# Minibinder replacements against a phage protein

Target, a phage protein (possibly one domain of it): MIQKFVDAWTKNRDLIQSWLEPICLYCDYSDIVKATVKAIALEATGDYGDPKPDFENIHEINDGDYQGTLVYVIPEVGYQPSEYWYVRVWYGSCCGCDTLQGEQMGSKEDCIKGVMTLSLHIVQQMRKMGGDEV

Starting minibinder: QNEEERFEKYLEKLIKAFIKFKETGDKEKFYKEGEKVFEEAYEAGDPEDMRRLMRLFKDMKKKQ

Folding the sequences together gives this model.
Amino acid sequence: MIQKFVDAWTKNRDLIQSWLEPICLYCDYSDIVKATVKAIALEATGDYGDPKPDFENIHEINDGDYQGTLVYVIPEVGYQPSEYWYVRVWYGSCCGCDTLQGEQMGSKEDCIKGVMTLSLHIVQQMRKMGGDEV
Amino acid sequence: QNEEERFEKYLEKLIKAFIKFKETGDKEKFYKEGEKVFEEAYEAGDPEDMRRLMRLFKDMKKKQ
Repeated sequence: MIQKFVDAWTKNRDLIQSWLEPICLYCDYSDIVKATVKAIALEATGDYGDPKPDFENIHEINDGDYQGTLVYVIPEVGYQPSEYWYVRVWYGSCCGCDTLQGEQMGSKEDCIKGVMTLSLHIVQQMRKMGGDEV
Repeated sequence: QNEEERFEKYLEKLIKAFIKFKETGDKEKFYKEGEKVFEEAYEAGDPEDMRRLMRLFKDMKKKQ
């Protein structure tokens, strides 16, 4: 857990909700990750020790077909990012096993509550890329 | 728990290779680096972890 990112999420909860609420019934996990990372970027200075994640250049990698894990790779802003983060997001094939699809079956009011819970879980699971080890 | 940490280690190596590929366009180097990660993971890892890494590598290749 990257505490600074969780703190940024908490501070900007209402802003994240304002971005996601209009699309919550039809958004995908990439929309939620982008909004989450955008809120983190608002609190980062970009200075040494406080790198700004680049919410406009998130890479999505899928390890499944109908269900599986999405891997999101998030670079630091800049020409040659020196720092990267990643997060794994599990997804299912149907509304009974996929959290997002389940939330989208409800009312818009219930959907946005579920989407915000997913956003919080995503930021809590973000990891910083480690260095090489031999 | 140790298995999950080991899987994450190989995953990060694949992500690093993918990042270099996106930056340089060097497909041959990406394949070589990816295969090396699989060899290391195969010798040390769980067969299920190997299958997951293979599917990720396959998807990374599609994004070229």

All structures and effects described here are a structural model's predictions and have not been verified by measurement.

## Glutamate 12 to aspartate

Changing the binder's glutamate 12 to aspartate loosened its predicted grip. From helix 1, Glu12 had hydrogen-bonded to the target's Tyr86 and Gly130 backbone and rested against Met129. The mutant could not be placed reliably, perhaps because aspartate offers the same charge with less reach.

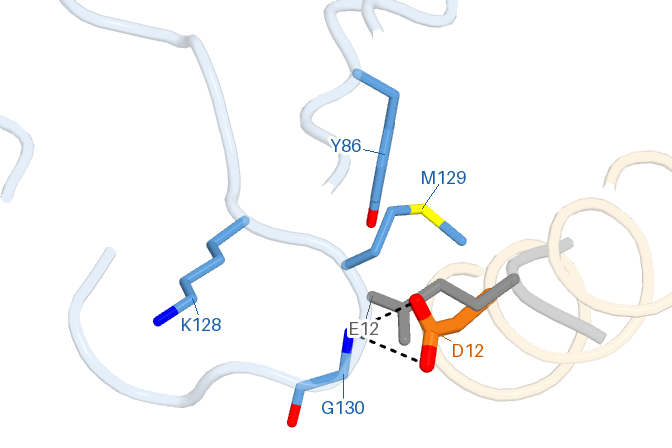
Glutamate 12 to aspartate, with the old side chain gray, the new one orange and the target's Tyr86, Lys128, Met129 and Gly130 blue. The close-ups each come from a single predicted structure, whose polar contacts are dashed; the description keeps to bonds found in a majority of the models.

## Glutamate 4 to aspartate

With glutamate 4 changed to aspartate, computed binding held about steady. The shorter acid lost Glu4's salt bridge to the target's Arg88, suggesting that this bridge contributed little. The starting design remained the running best.

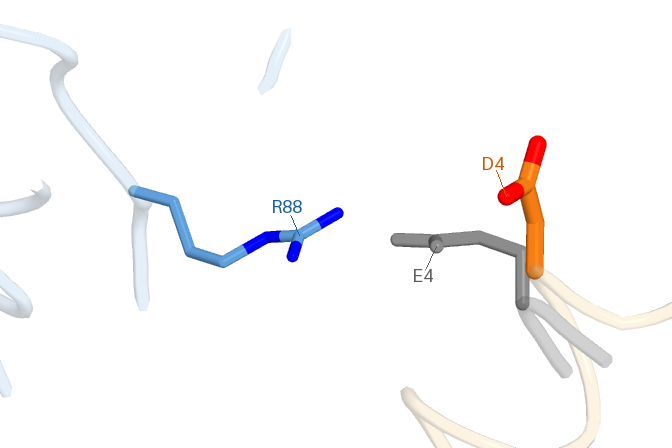
Glutamate 4 to aspartate, with the target's Arg88.

## Lysine 22 to leucine

The lysine 22 to leucine mutant gained predicted affinity and became the running best. Late in helix 1, Lys22 had only grazed the target's His59, whereas leucine settled against it. A nonpolar side chain probably covers the histidine ring better than a flexible, charged one.

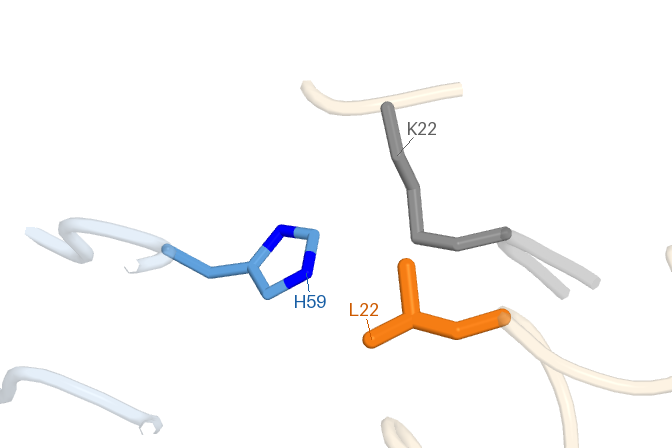
Lysine 22 to leucine, with the target's His59.

## Leucine 56 to phenylalanine

Leucine 56 to phenylalanine, in helix 3, was a predicted regression from the running best. The ring kept leucine's contacts with the target's Ile61, Asp63 and Val71 and added Asn62 and Thr69. Broader contact did not help, possibly because the rigid ring crowded the site.

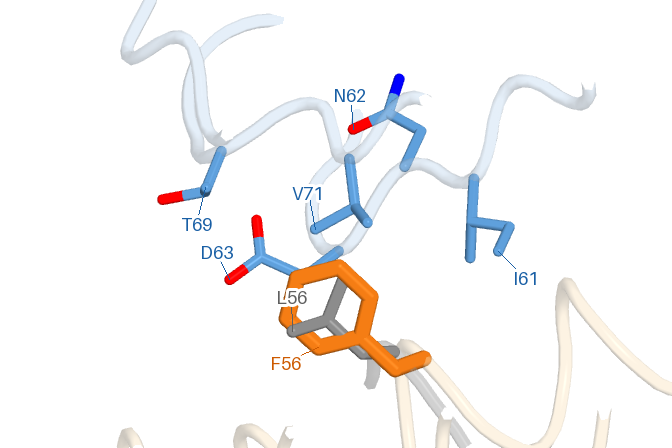
Leucine 56 to phenylalanine, with the target's Ile61, Asn62, Asp63, Thr69 and Val71.

## Lysine 16 to arginine

Lysine 16 to arginine neither tightened nor loosened the modelled grip appreciably, and was not kept. Lysine had skimmed the target's Met129 and Gly130. Arginine lay against Met129 and Glu133 and hydrogen-bonded to the Gly130 backbone, but these loop contacts apparently added little.

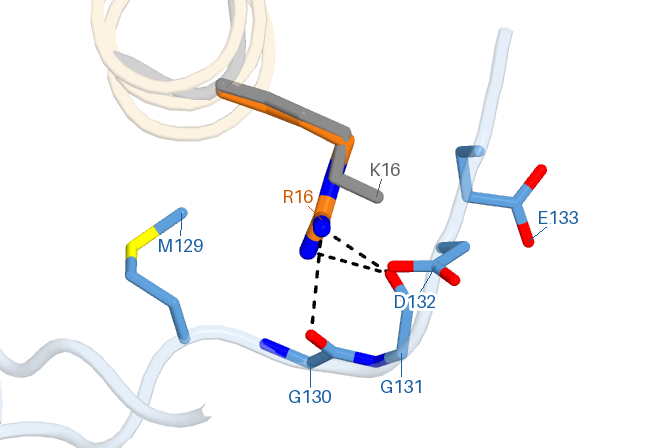
Lysine 16 to arginine, with the target's Met129, Gly130 and Glu133.

## Glutamate 12 to arginine, glutamate 33 to asparagine, lysine 63 to tyrosine

With glutamate 12 changed to arginine, glutamate 33 to asparagine and lysine 63 to tyrosine, predicted binding improved greatly, and all three were carried forward. Arg12 stayed against the target's Tyr86 but lost glutamate's hydrogen bond. Tyr63 kept lysine's bond to the target's Glu60 backbone and added contact with His59. Position 33, in helix 2, made no lasting contact either way.

The binder's Phe18 also reached the target's Val73, and its Lys62 bonded to the Glu60 backbone. Aromatic cover for His59 is a plausible benefit, but no single replacement can be credited.

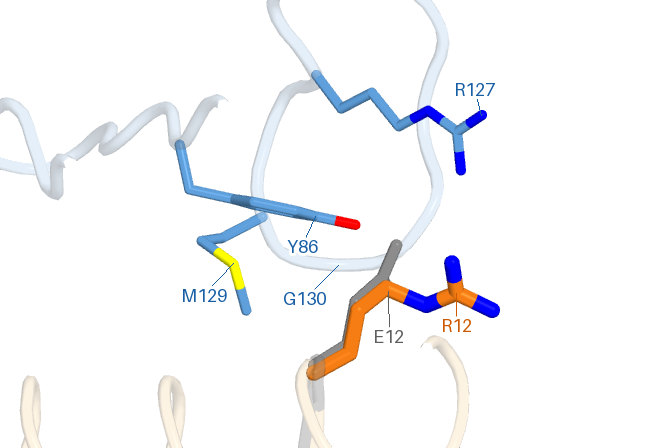
Glutamate 12 to arginine, with the target's Tyr86, Arg127, Met129 and Gly130.

## Isoleucine 19 to leucine

The isoleucine 19 to leucine mutant lost much of its predicted affinity. Isoleucine had nestled among the target's Val73, Tyr84 and Met129, while leucine reached only Tyr84. The binder's Ile15 and Phe18 also lost the target's Val71 and Val73, respectively. These isomers are similarly hydrophobic, so isoleucine's branching near the backbone probably mattered.

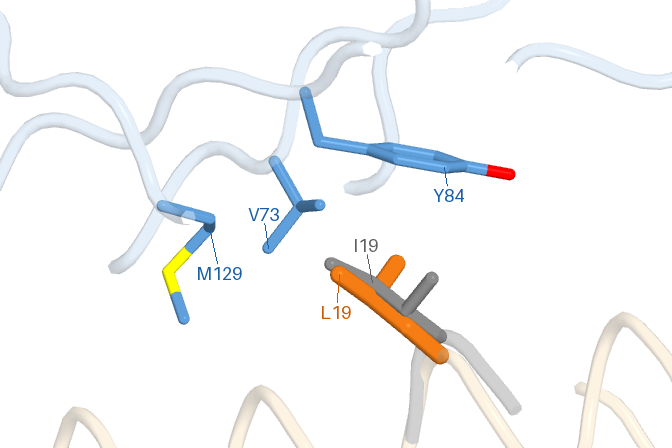
Isoleucine 19 to leucine, with the target's Val73, Tyr84 and Met129.

## Glutamate 23 to lysine, tyrosine 31 to arginine, tyrosine 63 to glutamine

Together, glutamate 23 to lysine, tyrosine 31 to arginine and tyrosine 63 to glutamine fell behind the running best in the predictions. Lys23 leaned on the target's Tyr84, which glutamate had only brushed in this comparison, and position 31 stayed clear of the target. Gln63 retained the bond to the target's Glu60 backbone but gave up His59. That loss may have contributed, though it was not isolated.

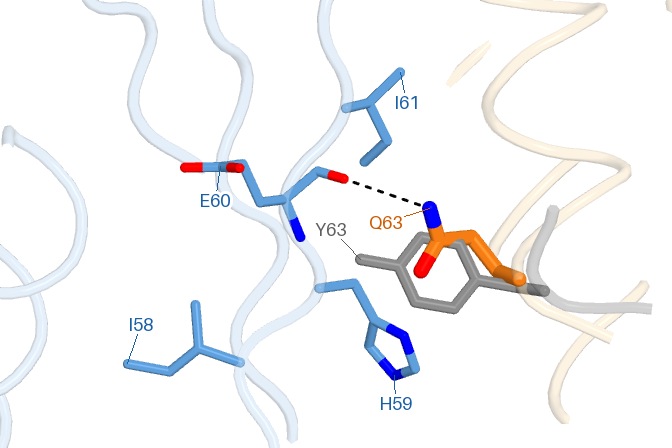
Tyrosine 63 to glutamine, with the target's His59, Glu60 and Ile61.

## Leucine 56 to valine

Leucine 56 to valine left the predicted grip about the same and was not adopted. Valine retained the target's Asp63 but no longer reached Ile61 or Val71. Given the phenylalanine result, this position seemed to tolerate lost bulk better than added bulk.

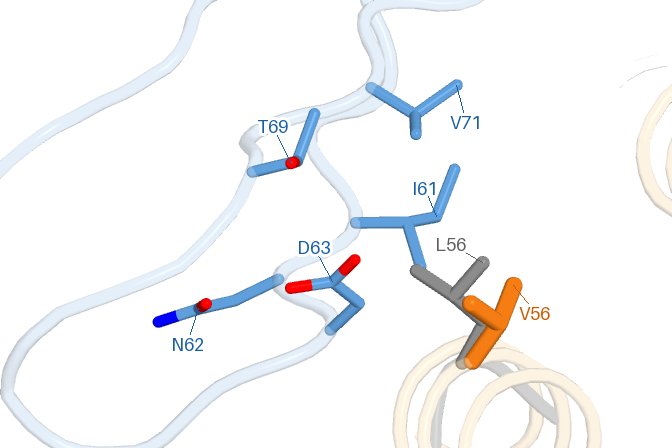
Leucine 56 to valine, with the target's Ile61, Asp63 and Val71.

## Phenylalanine 7 to leucine, leucine 11 to alanine, aspartate 59 to asparagine

Combining phenylalanine 7 to leucine, leucine 11 to alanine and aspartate 59 to asparagine made computed binding deteriorate sharply. Position 7 traded a faint contact with the target's Arg88 for one with Asp63. Ala11 lost leucine's contact with the target's Val71 and scarcely reached Arg88. In helix 3, Asn59 kept the hydrogen bond to the target's Asn62 backbone but no longer fitted closely against Ile61 and Asn62. Thinner packing on either helix could have been responsible.

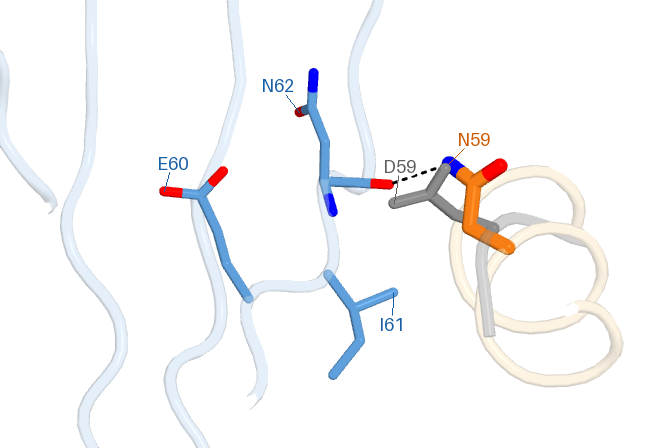
Aspartate 59 to asparagine, with the target's Glu60, Ile61 and Asn62.

## Aspartate 59 to glutamine

The aspartate 59 to glutamine mutant lost predicted affinity. The longer side chain lay along the target's Asn62, Asp63 and Gly64, giving up Ile61 and the Asn62 backbone bond. The binder's Phe18 also left the target's His59. Aspartate's short, charged side chain may seat helix 3 better against this strand.

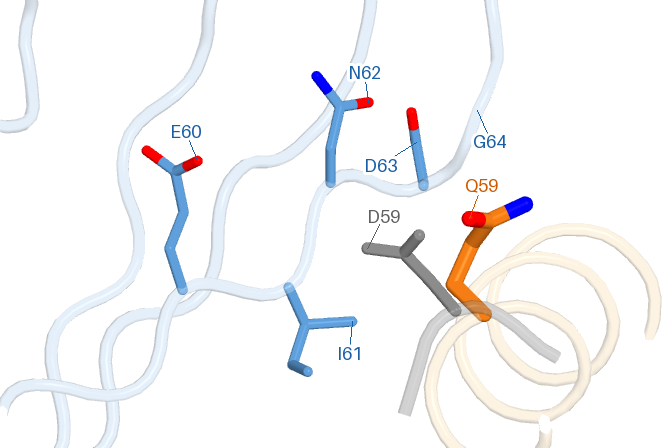
Aspartate 59 to glutamine, with the target's Ile61, Asn62, Asp63 and Gly64.

## Arginine 52 to glutamine

Arginine 52 to glutamine was a predicted improvement and became the running best. Arg52, in helix 3, had formed a salt bridge with the target's Asp63 but sat near the like-charged Arg88. Neutral glutamine hydrogen-bonded to the target's Thr69 instead. Relief from repulsion, along with the new bond, probably outweighed the lost bridge.

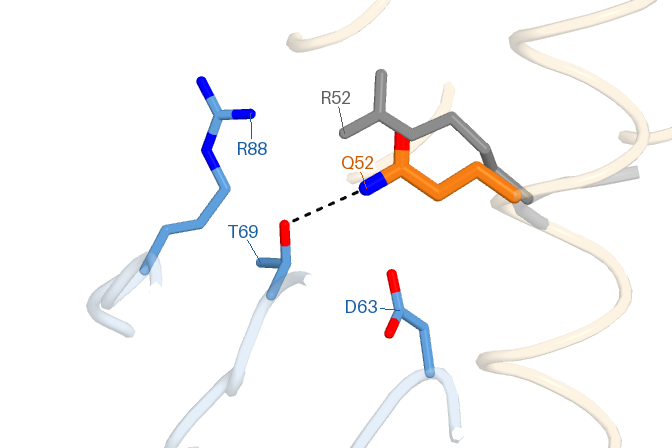
Arginine 52 to glutamine, with the target's Asp63, Thr69 and Arg88.

## Aspartate 59 to asparagine

On its own, aspartate 59 to asparagine greatly loosened the modelled grip. Asparagine hydrogen-bonded to both the backbone and side chain of the target's Asn62 but lost the close fit against Ile61. The binder's Lys62 and Tyr63 lost their bonds to the target's Glu60 backbone, and Phe18 again left His59.

Both amides had now fared worse than aspartate, suggesting that the carboxylate itself mattered, although the contacts did not show why. This replacement might also account for much of the earlier loss with Leu7 and Ala11.

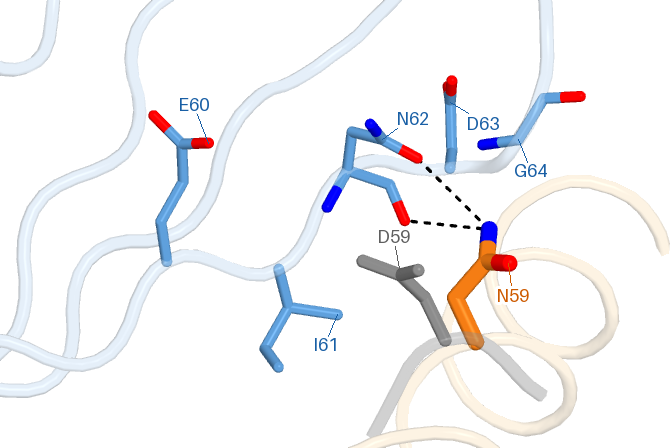
Aspartate 59 to asparagine, with the target's Glu60, Ile61 and Asn62.

## Glutamate 8 to aspartate

With glutamate 8 changed to aspartate, predicted binding held roughly steady, and Glu8 was retained. Aspartate preserved the hydrogen bond to the target's Tyr86 and the salt bridge to Arg88, and added a bridge to Arg127. The binder's Arg12, however, came near Arg127 and lost a bond to the target's Lys128 backbone, possibly cancelling any benefit.

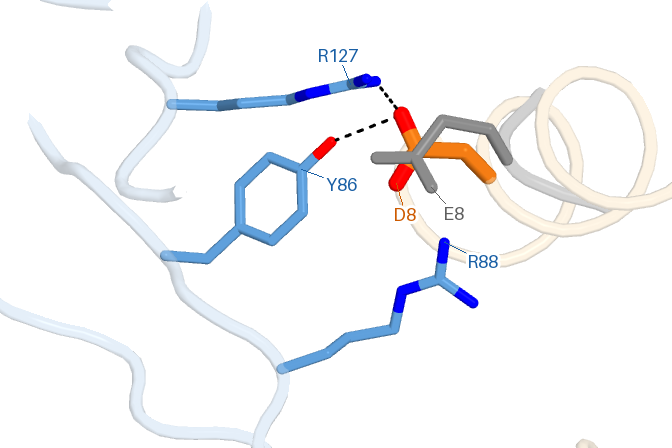
Glutamate 8 to aspartate, with the target's Tyr86, Arg88 and Arg127.

## Lysine 16 to aspartate

The lysine 16 to aspartate mutant roughly kept its computed affinity and was not carried forward. Lysine had been in glancing contact with the target's Met129 and Glu133, and aspartate only brushed Met129. Tolerance of either charge suggested a peripheral position.

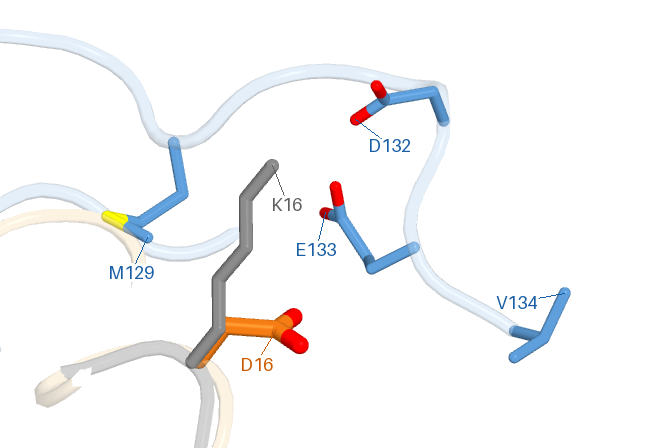
Lysine 16 to aspartate, with the target's Met129, Asp132 and Glu133.

## Isoleucine 19 to aspartate

Isoleucine 19 to aspartate was a large predicted regression from the running best. The model found no dependable bound arrangement. A carboxylate among the target's Val73, Tyr84 and Met129 would probably sacrifice isoleucine's fit while also paying the cost of burying a charge.

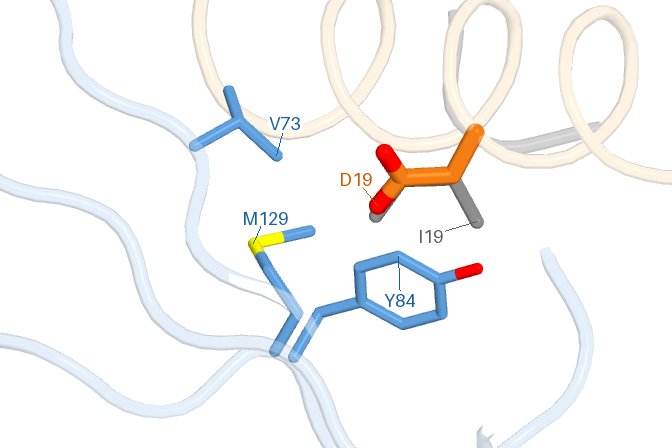
Isoleucine 19 to aspartate, laid onto the earlier design's pose, with the target's Val73, Tyr84 and Met129.

## Arginine 12 to glutamate, lysine 27 to arginine, tyrosine 63 to glutamine

The predicted grip loosened with arginine 12 to glutamate, lysine 27 to arginine and tyrosine 63 to glutamine. Glu12 regained its hydrogen bond to the target's Tyr86 but lacked the contacts arginine now made with Met129 and the Lys128 backbone. Gln63 again gave up the target's His59, and position 27 stayed outside the interface. The result supported keeping Arg12 and Tyr63 without separating their contributions.

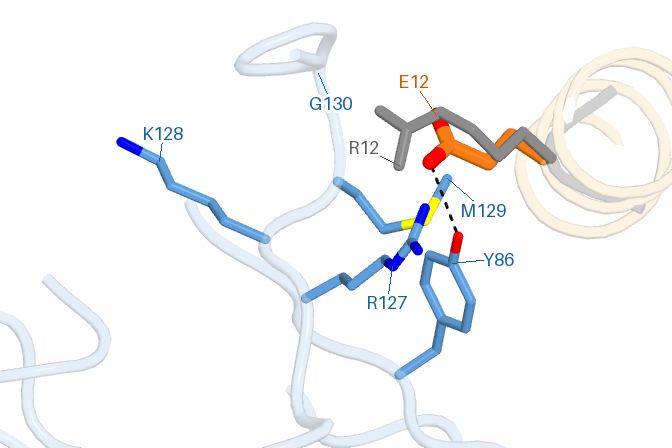
Arginine 12 to glutamate, with the target's Tyr86, Lys128 and Met129.

## Isoleucine 15 to leucine, lysine 16 to arginine, glutamate 23 to serine

With isoleucine 15 changed to leucine, lysine 16 to arginine and glutamate 23 to serine, modelled binding stayed about level, and none was kept. Leu15 held the target's Tyr86 and Met129 while exchanging Val73 for Val71. Arg16 pressed closer to Met129, and Ser23 lost glutamate's hydrogen bond to the target's Tyr84. Either each change mattered little or their effects offset one another.

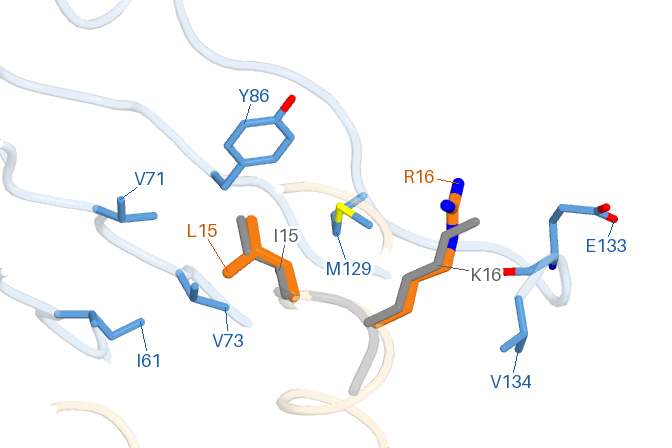
Isoleucine 15 to leucine and lysine 16 to arginine, with the target's Val71, Val73, Tyr86, Met129 and Glu133.

## Leucine 11 to phenylalanine, arginine 12 to histidine, isoleucine 19 to leucine

The mutant combining leucine 11 to phenylalanine, arginine 12 to histidine and isoleucine 19 to leucine lost much of its predicted affinity. It could not be positioned reliably, so the fate of the old contacts, including Leu11's with the target's Arg88 and Arg12's with Tyr86, was unknown. Leucine at 19 had been very costly alone and may have sufficed here.

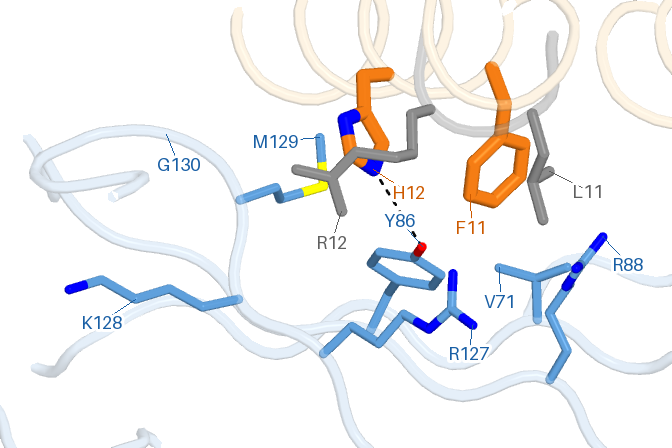
Arginine 12 to histidine and leucine 11 to phenylalanine, with the target's Val71, Tyr86, Arg88, Lys128 and Met129.

## The final design and what the target wants

The best design overall carried Arg12, Leu22, Asn33, Gln52 and Tyr63. It was predicted to bind far better than the start, with a confidently modelled interface.

Final sequence: QNEEERFEKYLRKLIKAFIKFLETGDKEKFYKNGEKVFEEAYEAGDPEDMRQLMRLFKDMKKYQ

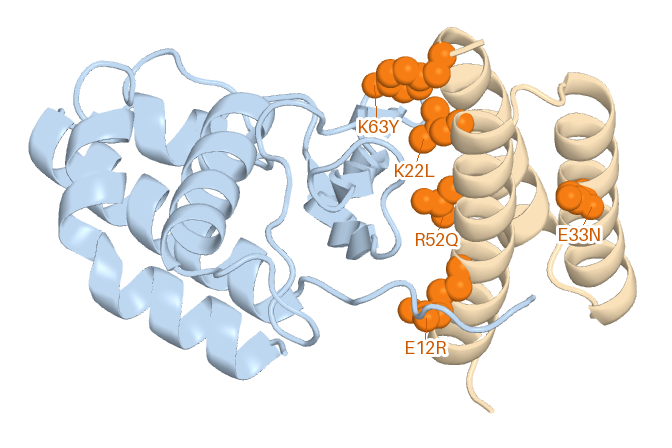
The final complex, with the target pale blue, the binder pale orange and side chains that differ from the start as orange spheres.

On helix 1, the predictions favored hydrophobic cover from Ile15, Phe18 and Ile19 over the target's Ile61, Val73, Tyr84, Tyr86 and Met129, with position 19 calling specifically for isoleucine among the residues tried. They also favored nonpolar Leu22 against the target's His59 and an acid at 8 beside Tyr86 and Arg88. Arg12, beside the target's Tyr86, and Tyr63, beside His59, were supported only in combination.

On helix 3, they favored Asp59 against the target's Ile61 and Asn62, a modest aliphatic side chain at 56, and neutral, polar Gln52 near Thr69. Binder positions 4 and 16 appeared forgiving.

The predictions argued against leucine or aspartate at 19, an amide at 59, a bulky ring at 56, a short acid at 12, and arginine at 52 beside the target's Arg88. Extra contacts alone were a poor guide to predicted binding.